# Design review: a minibinder for an Hsp90 ATPase activator homologue

The target was Activator of Hsp90 ATPase homologue 1/2-like C-terminal domain-containing protein.

Target sequence: MLISTATLHSVIRASPERIYRAFLHADAAAKWMPPNGHTCTVAYLHAHVGGTFRMAFTNFANGERHAFGGTYRALQPNALLRDDDAFDAPSLPVTMVTTVQLHPLPCGTDLHVVQEGIPEQIPLHACYLGWQDSLMLLAHLVAAHPENRSAAAHRGLGAVQR

Starting binder sequence: MSYKIKITKPREAPESYKKYAKAGPYLFSVYVYNEDGELVQAVTIFATKEEAEEIYEAAKEKYGAEEVD

Here is the predicted structure of the unmutated complex.
Amino acid sequence: MLISTATLHSVIRASPERIYRAFLHADAAAKWMPPNGHTCTVAYLHAHVGGTFRMAFTNFANGERHAFGGTYRALQPNALLRDDDAFDAPSLPVTMVTTVQLHPLPCGTDLHVVQEGIPEQIPLHACYLGWQDSLMLLAHLVAAHPENRSAAAHRGLGAVQR
Amino acid sequence: MSYKIKITKPREAPESYKKYAKAGPYLFSVYVYNEDGELVQAVTIFATKEEAEEIYEAAKEKYGAEEVD
Repeated sequence: MLISTATLHSVIRASPERIYRAFLHADAAAKWMPPNGHTCTVAYLHAHVGGTFRMAFTNFANGERHAFGGTYRALQPNALLRDDDAFDAPSLPVTMVTTVQLHPLPCGTDLHVVQEGIPEQIPLHACYLGWQDSLMLLAHLVAAHPENRSAAAHRGLGAVQR
Repeated sequence: MSYKIKITKPREAPESYKKYAKAGPYLFSVYVYNEDGELVQAVTIFATKEEAEEIYEAAKEKYGAEEVD
């Protein structure tokens, strides 16, 4: 068959909860999902099993727009997302399945991505580097340094408050 | 903000990683460090041997990554 599978693991220094939210909130998704050189719009995102989403990447240099969308097939809070998805293109009448698993670690989250059904028209290296771009933006969005713990320690004065 | 990026050469996945190797038995990793030298992300890519080598070369060039052994 003429399909490929992409598999990536990423360790991100953020909680599973923050990463899970970044996938399912339109404003967050629009910020991290586009590959380098693209902007993203989210037409809708209905974050429940059976809910649908629609997004588009726009190449900033030439204005070309590539829409895609799909349906959430599994959503387990802070642990699992699965969707089937497809490009809005008659020349690519295939459905892909994207599965994201989140496993907590002492230092963050182990994020596992499997994208199945990638059509041969999409070069596999481009798919992987697109994911690498997106995952770097995701990490930047969610892997904020802990708030200054000295704010809490500075509250030694606050010790008189109870 | 400027990240430092390191990349490993493709190699056969060790036994402990085989449950993750659905796309193929070869892997390489990209490590992203912030300006303080802290590791903020690691991405491990699984593919077939030829695919892993092609993706590795493309990633190294694209990100200006320092190769590590």

All structures and binding changes described here were computed, not measured.

## Trial 1

Binder alanine 42, whose backbone hydrogen-bonded to target Ser10 and Val11, was changed to serine. Predicted binding improved, making this the best design so far. Ser42 kept those bonds and added no contact, so the contacts did not explain the gain, although serine may suit the binder's third strand better.

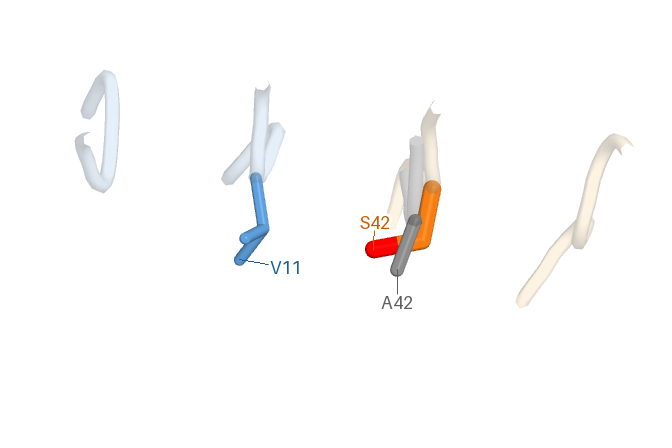
Alanine 42 (gray) to serine (orange), with target Val11 (blue). Here and below, any dashes link polar atoms that lie close in one sampled model; the text goes by what most predictions agree on, which may be fewer bonds.

## Trial 2

The binder took leucine 39 to tyrosine in a loop and alanine 58 to arginine in its second helix. Leucine had grazed target Arg13, and alanine had rested against target His125. The predicted effect was neutral, and neither was kept. Tyrosine lay against target Val11 and Arg13, hydrogen-bonding to the Val11 backbone, while arginine bonded to His125. These bonds may only have replaced bonds to water.

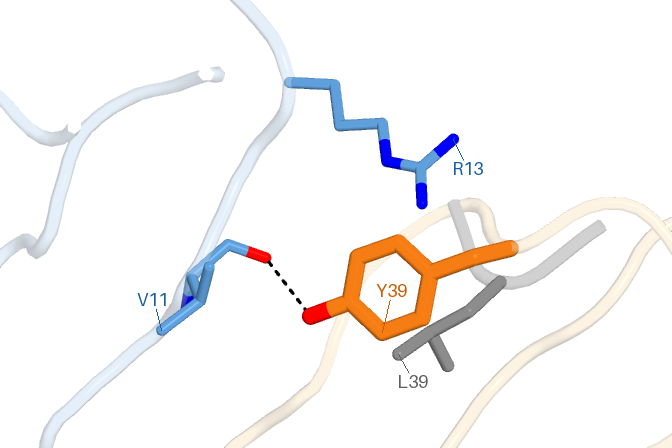
Leucine 39 to tyrosine, with target Val11 and Arg13.

## Trial 3

Binder valine 43, on the third strand against target Leu8 and Gln132, became tyrosine. Modelled binding came out far weaker than for the best design so far. Tyrosine reached target Ser10, Gln132, Leu135 and Met136 but left Leu8, and binder Val30 and Val32 lost contact with the target helix. The ring probably crowded a space suited to valine.

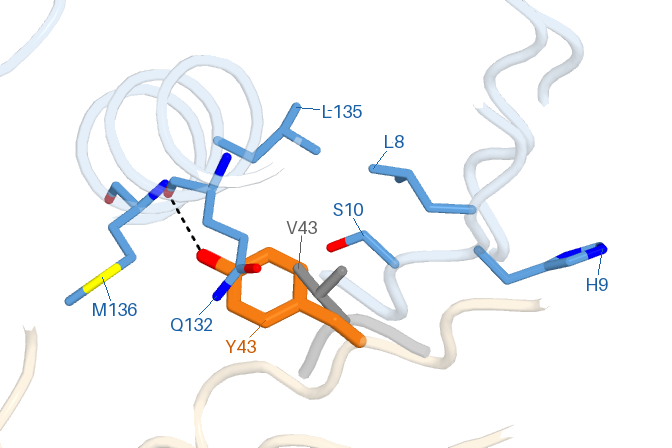
Valine 43 to tyrosine, with target Leu8, Ser10, Gln132, Leu135 and Met136.

## Trial 4

Binder alanine 58, against target His125, became serine. Predicted binding was preserved, and alanine stayed. Serine only brushed target His125 and Leu129. Together with the arginine variant, this suggested that little depended on position 58.

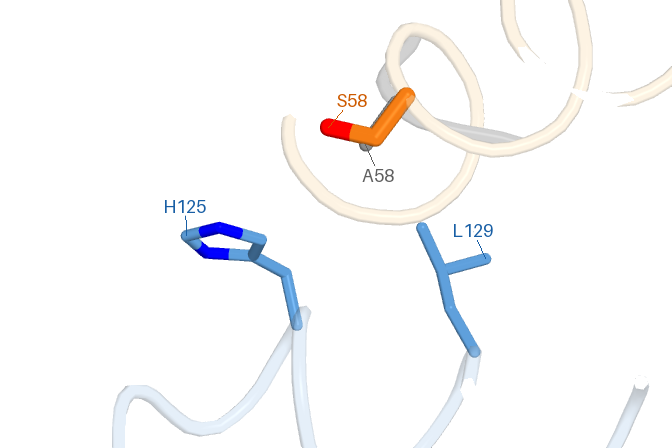
Alanine 58 to serine, with target His125 and Leu129.

## Trial 5

Binder leucine 39, in light contact with target Arg13, became phenylalanine. The computed effect on binding was neutral, and the substitution was dropped. Phenylalanine covered target Val11 and Arg13, and its backbone bonded to Arg13. As with tyrosine, extra contact from this loop seemed to matter little.

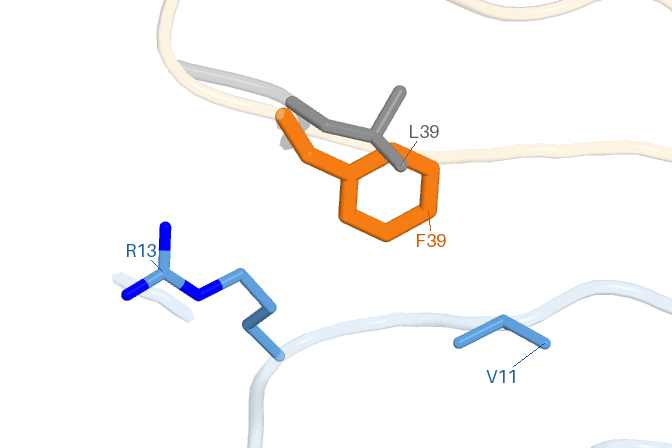
Leucine 39 to phenylalanine, with target Val11 and Arg13.

## Trial 6

Binder leucine 39 to aspartate, near target Arg13, was paired with glutamine 41 to histidine on the third strand. Glutamine had hydrogen-bonded to target Gln132 and lain against Leu135, Met136 and Ala139. Predicted binding came out weaker than for the best design so far. Aspartate formed a salt bridge with Arg13, while histidine added target Ile12 but lost the Gln132 bond. A rigid ring may replace glutamine poorly, though neither substitution was tested alone.

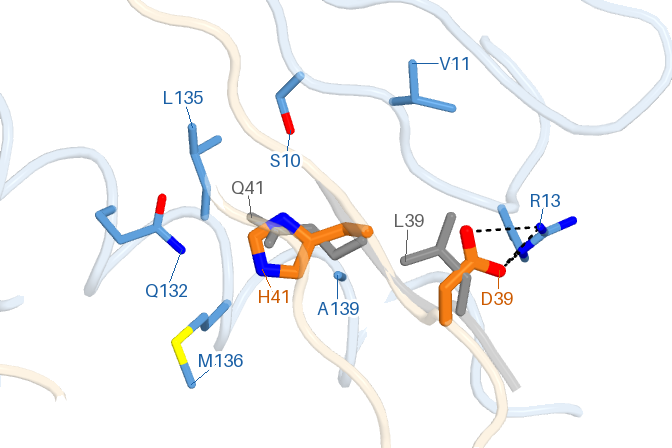
Glutamine 41 to histidine and leucine 39 to aspartate, with target Arg13, Gln132 and Met136.

## Trial 7

Binder tyrosine 63, on the second helix, was cut back to alanine. It had leaned on target Gln132 and hydrogen-bonded to Asp133 and the Leu129 backbone. Predicted binding was severely impaired. Alanine made no lasting target contact, and binder Gln41 and Val43 lost contacts with Gln132. The large side chain probably supported the surrounding interface.

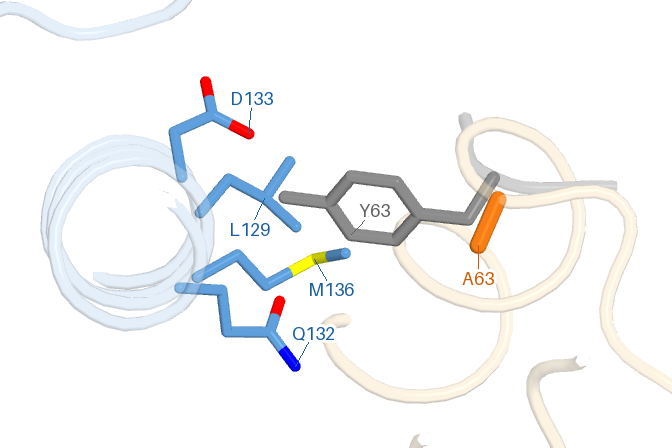
Tyrosine 63 to alanine, with target Leu129, Gln132 and Asp133.

## Trial 8

The binder took isoleucine 5 to phenylalanine in its first strand and tyrosine 17 to glutamate in its first helix. Isoleucine had touched target Met136, while tyrosine had no stable partner on the target. The predicted effect on binding was favorable, and both substitutions were carried forward. Phenylalanine stayed against Met136, glutamate grazed target His9, and binder Tyr20 and Ile45 gained contact with target His112 and Leu8, respectively. Binder Gln41 traded its bond to target Gln132 for one to Ser10. The interface may have settled more snugly, but neither substitution could be credited alone.

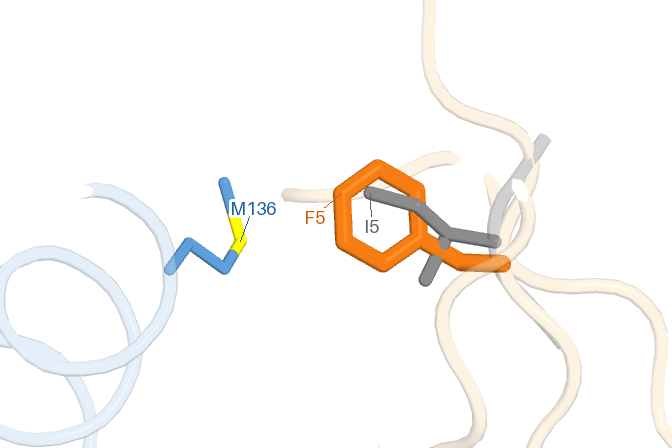
Isoleucine 5 to phenylalanine, with target Met136.

## Trial 9

Binder tyrosine 20 to glutamate accompanied glutamine 41 to lysine. Tyrosine had rested on target His9 and His112, and glutamine had bonded to target Ser10 and the Leu135 backbone. Modelled binding came out weaker than for the best design so far. Glutamate only skimmed the histidines, and lysine bonded to target Gln132 instead. Losing either the ring or the amide's bonds could have been responsible.

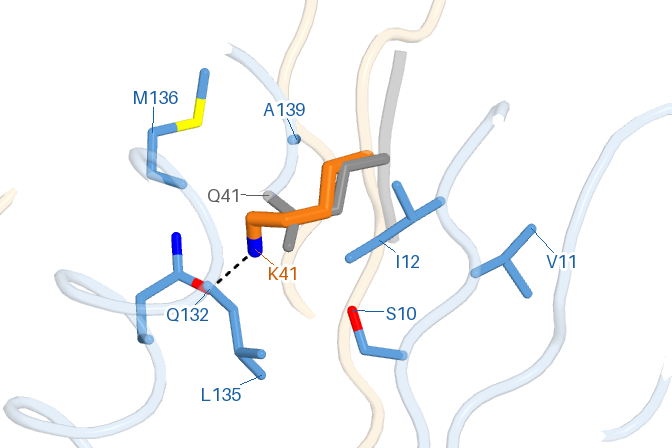
Glutamine 41 to lysine, with target Ser10, Ile12, Gln132 and Leu135.

## Trial 10

The binder took glutamine 41 to alanine and serine 42 to arginine. Glutamine had bridged target Ser10 and Leu135, and serine's backbone had bonded to target Ser10 and Val11. Predicted binding was impaired. Alanine scarcely reached target Ala139, while arginine bonded to target His9 but lost the Val11 pairing. Removing glutamine's link between strand and helix was a plausible cause.

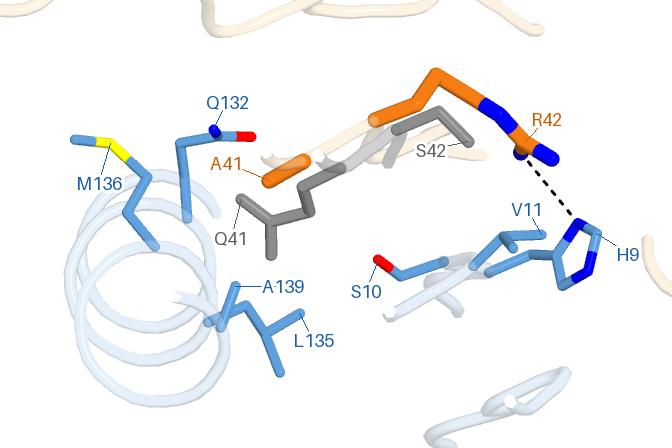
Glutamine 41 to alanine and serine 42 to arginine, with target His9, Ser10, Val11 and Ala139.

## Trial 11

Binder valine 40, on the third strand and loosely touching target Val11, Ile12 and Arg13, became glutamate. The prediction was neutral, and valine stayed. Glutamate made only glancing contact with target Val11, Arg13 and His140, apparently too loose for a salt bridge.

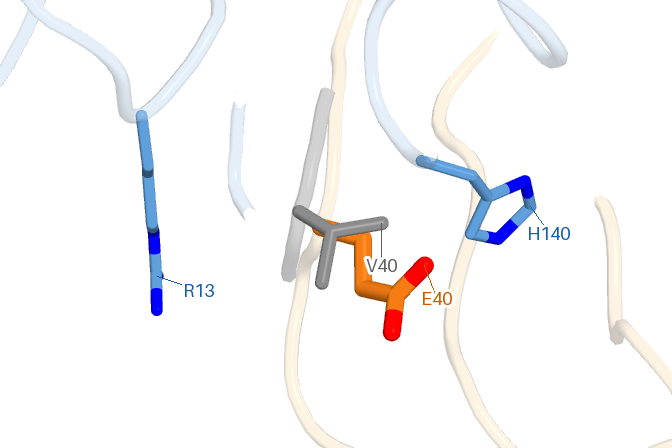
Valine 40 to glutamate, with target Arg13 and His140.

## Trial 12

Binder serine 42 to arginine was combined with isoleucine 55 to valine in the second helix. Serine's backbone had bonded to target Ser10 and Val11, and isoleucine had sat against target His125 and Tyr128. Predicted binding came out about equal to the best design so far, which stood. Arginine again exchanged the Val11 pairing for bonding to target His9, and valine kept isoleucine's partners. Tolerance of arginine here suggested that the alanine had caused the loss in trial 10.

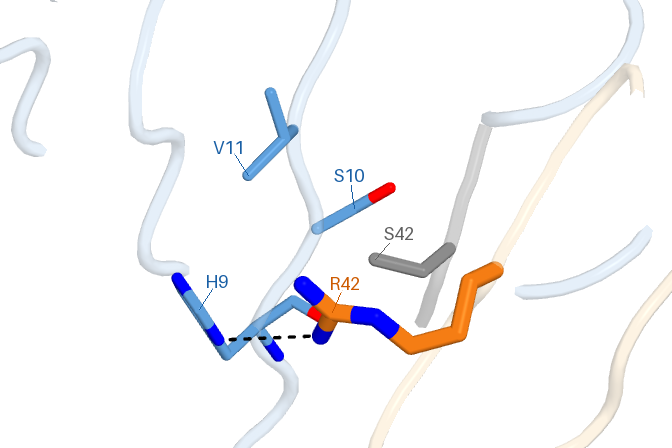
Serine 42 to arginine, with target His9, Ser10 and Val11.

## Trial 13

Binder isoleucine 55, against target His125 and Tyr128, became tyrosine. Computed binding was greatly impaired. Tyrosine kept those partners and added target Leu129, but binder Lys62 lost Leu129, binder Ile45 lost target Leu8, and binder Gln41 lost its bond to target Leu135. The ring was probably too bulky for its neighbors to stay seated.

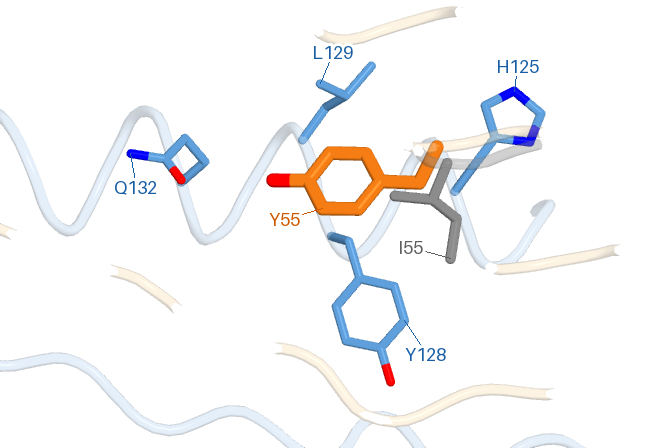
Isoleucine 55 to tyrosine, with target His125, Tyr128 and Leu129.

## Trial 14

Binder alanine 59, on the second helix and just reaching target Leu129, became leucine. The predicted effect on binding was unfavorable. Leucine pressed against target Leu129 and Gln132, while binder Val43 and Ile45 lost target Leu8. The added bulk may have pushed the binder's strand away.

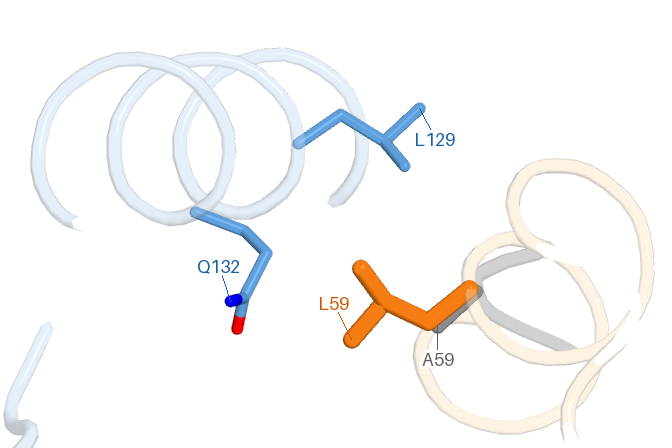
Alanine 59 to leucine, with target Leu129 and Gln132.

## Trial 15

The binder's third strand took isoleucine 45 to leucine and phenylalanine 46 to histidine. Isoleucine had touched target Leu8 and Tyr128, and phenylalanine had covered target Thr7 and His9. Modelled binding about matched the best design so far, and neither was kept. Leucine held the same partners, while histidine retained the backbone bonds and hydrogen-bonded to His9. Broadly similar shapes probably preserved the fit.

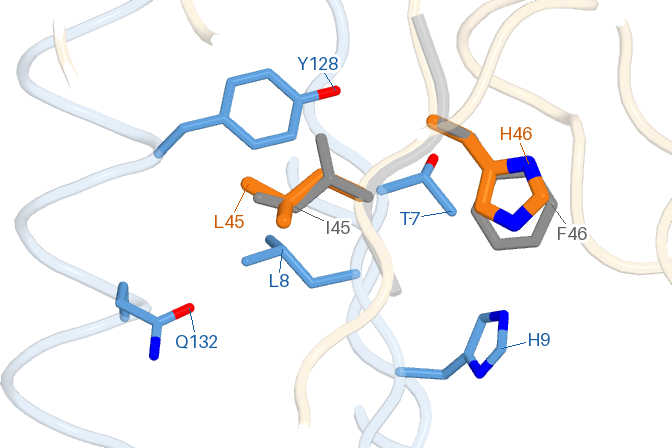
Phenylalanine 46 to histidine and isoleucine 45 to leucine, with target Thr7, Leu8, His9 and Tyr128.

## Trial 16

The binder's second helix took lysine 62 to isoleucine and tyrosine 63 to phenylalanine. Lysine had touched target Leu129 and formed a salt bridge with Asp133, while tyrosine had bonded to those residues and rested on target Gln132. Predicted binding was preserved, and the pair was not adopted. The polar bonds vanished, but isoleucine stayed against Leu129 and phenylalanine met target Met136. Given the alanine result, the ring at 63 seemed more important than its hydroxyl, though isoleucine may have compensated.

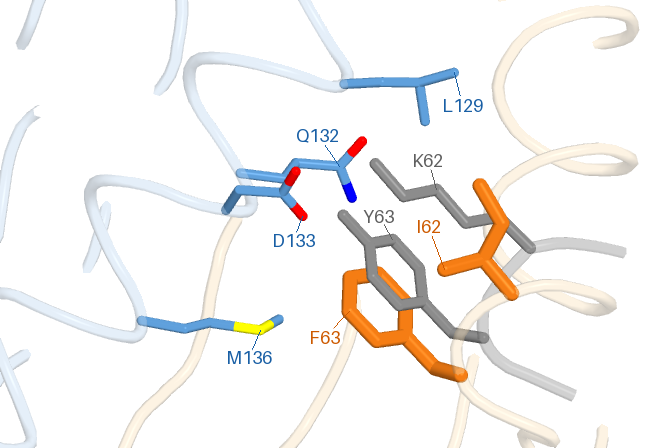
Tyrosine 63 to phenylalanine and lysine 62 to isoleucine, with target Leu129, Asp133 and Met136.

## The best design and what the target favors

The best design came from trial 8 and carried alanine 42 to serine, isoleucine 5 to phenylalanine and tyrosine 17 to glutamate. It was predicted to bind far better than the start, with a confidently modelled interface.

Final binder sequence: MSYKFKITKPREAPESEKKYAKAGPYLFSVYVYNEDGELVQSVTIFATKEEAEEIYEAAKEKYGAEEVD

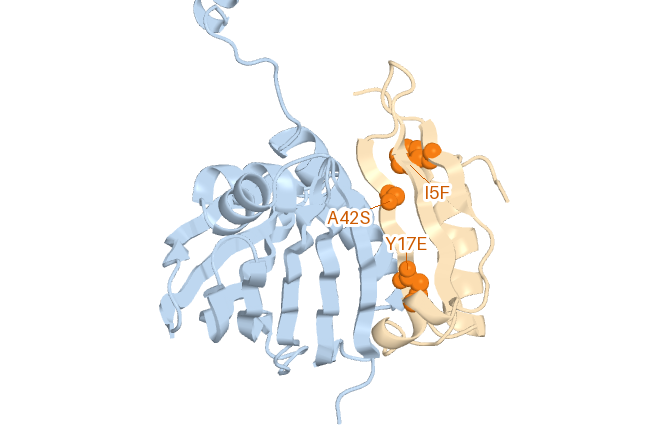
The final complex, with the target pale blue, the binder pale orange and the substituted side chains as orange spheres.

The predictions favored a binder strand, residues 42 to 46, paired through its backbone with target Thr7 to Val11, and a binder helix lying along target Leu124 to Asp133. On the binder, they favored glutamine at 41 to bridge the target's strand and helix, compact aliphatic side chains at 43, 45 and 55, and an aromatic ring at 63. Serine beat alanine at 42. Binder Phe5 against target Met136, binder Tyr20 against target His9 and His112, and binder Glu17 were supported only by paired substitutions.

Changes at binder positions 39, 40 and 58 brought no predicted gain. The predictions argued against stripping 41 or 63 to alanine, and against tyrosine at 43 or 55 and leucine at 59, where larger side chains gained contacts at their neighbors' expense.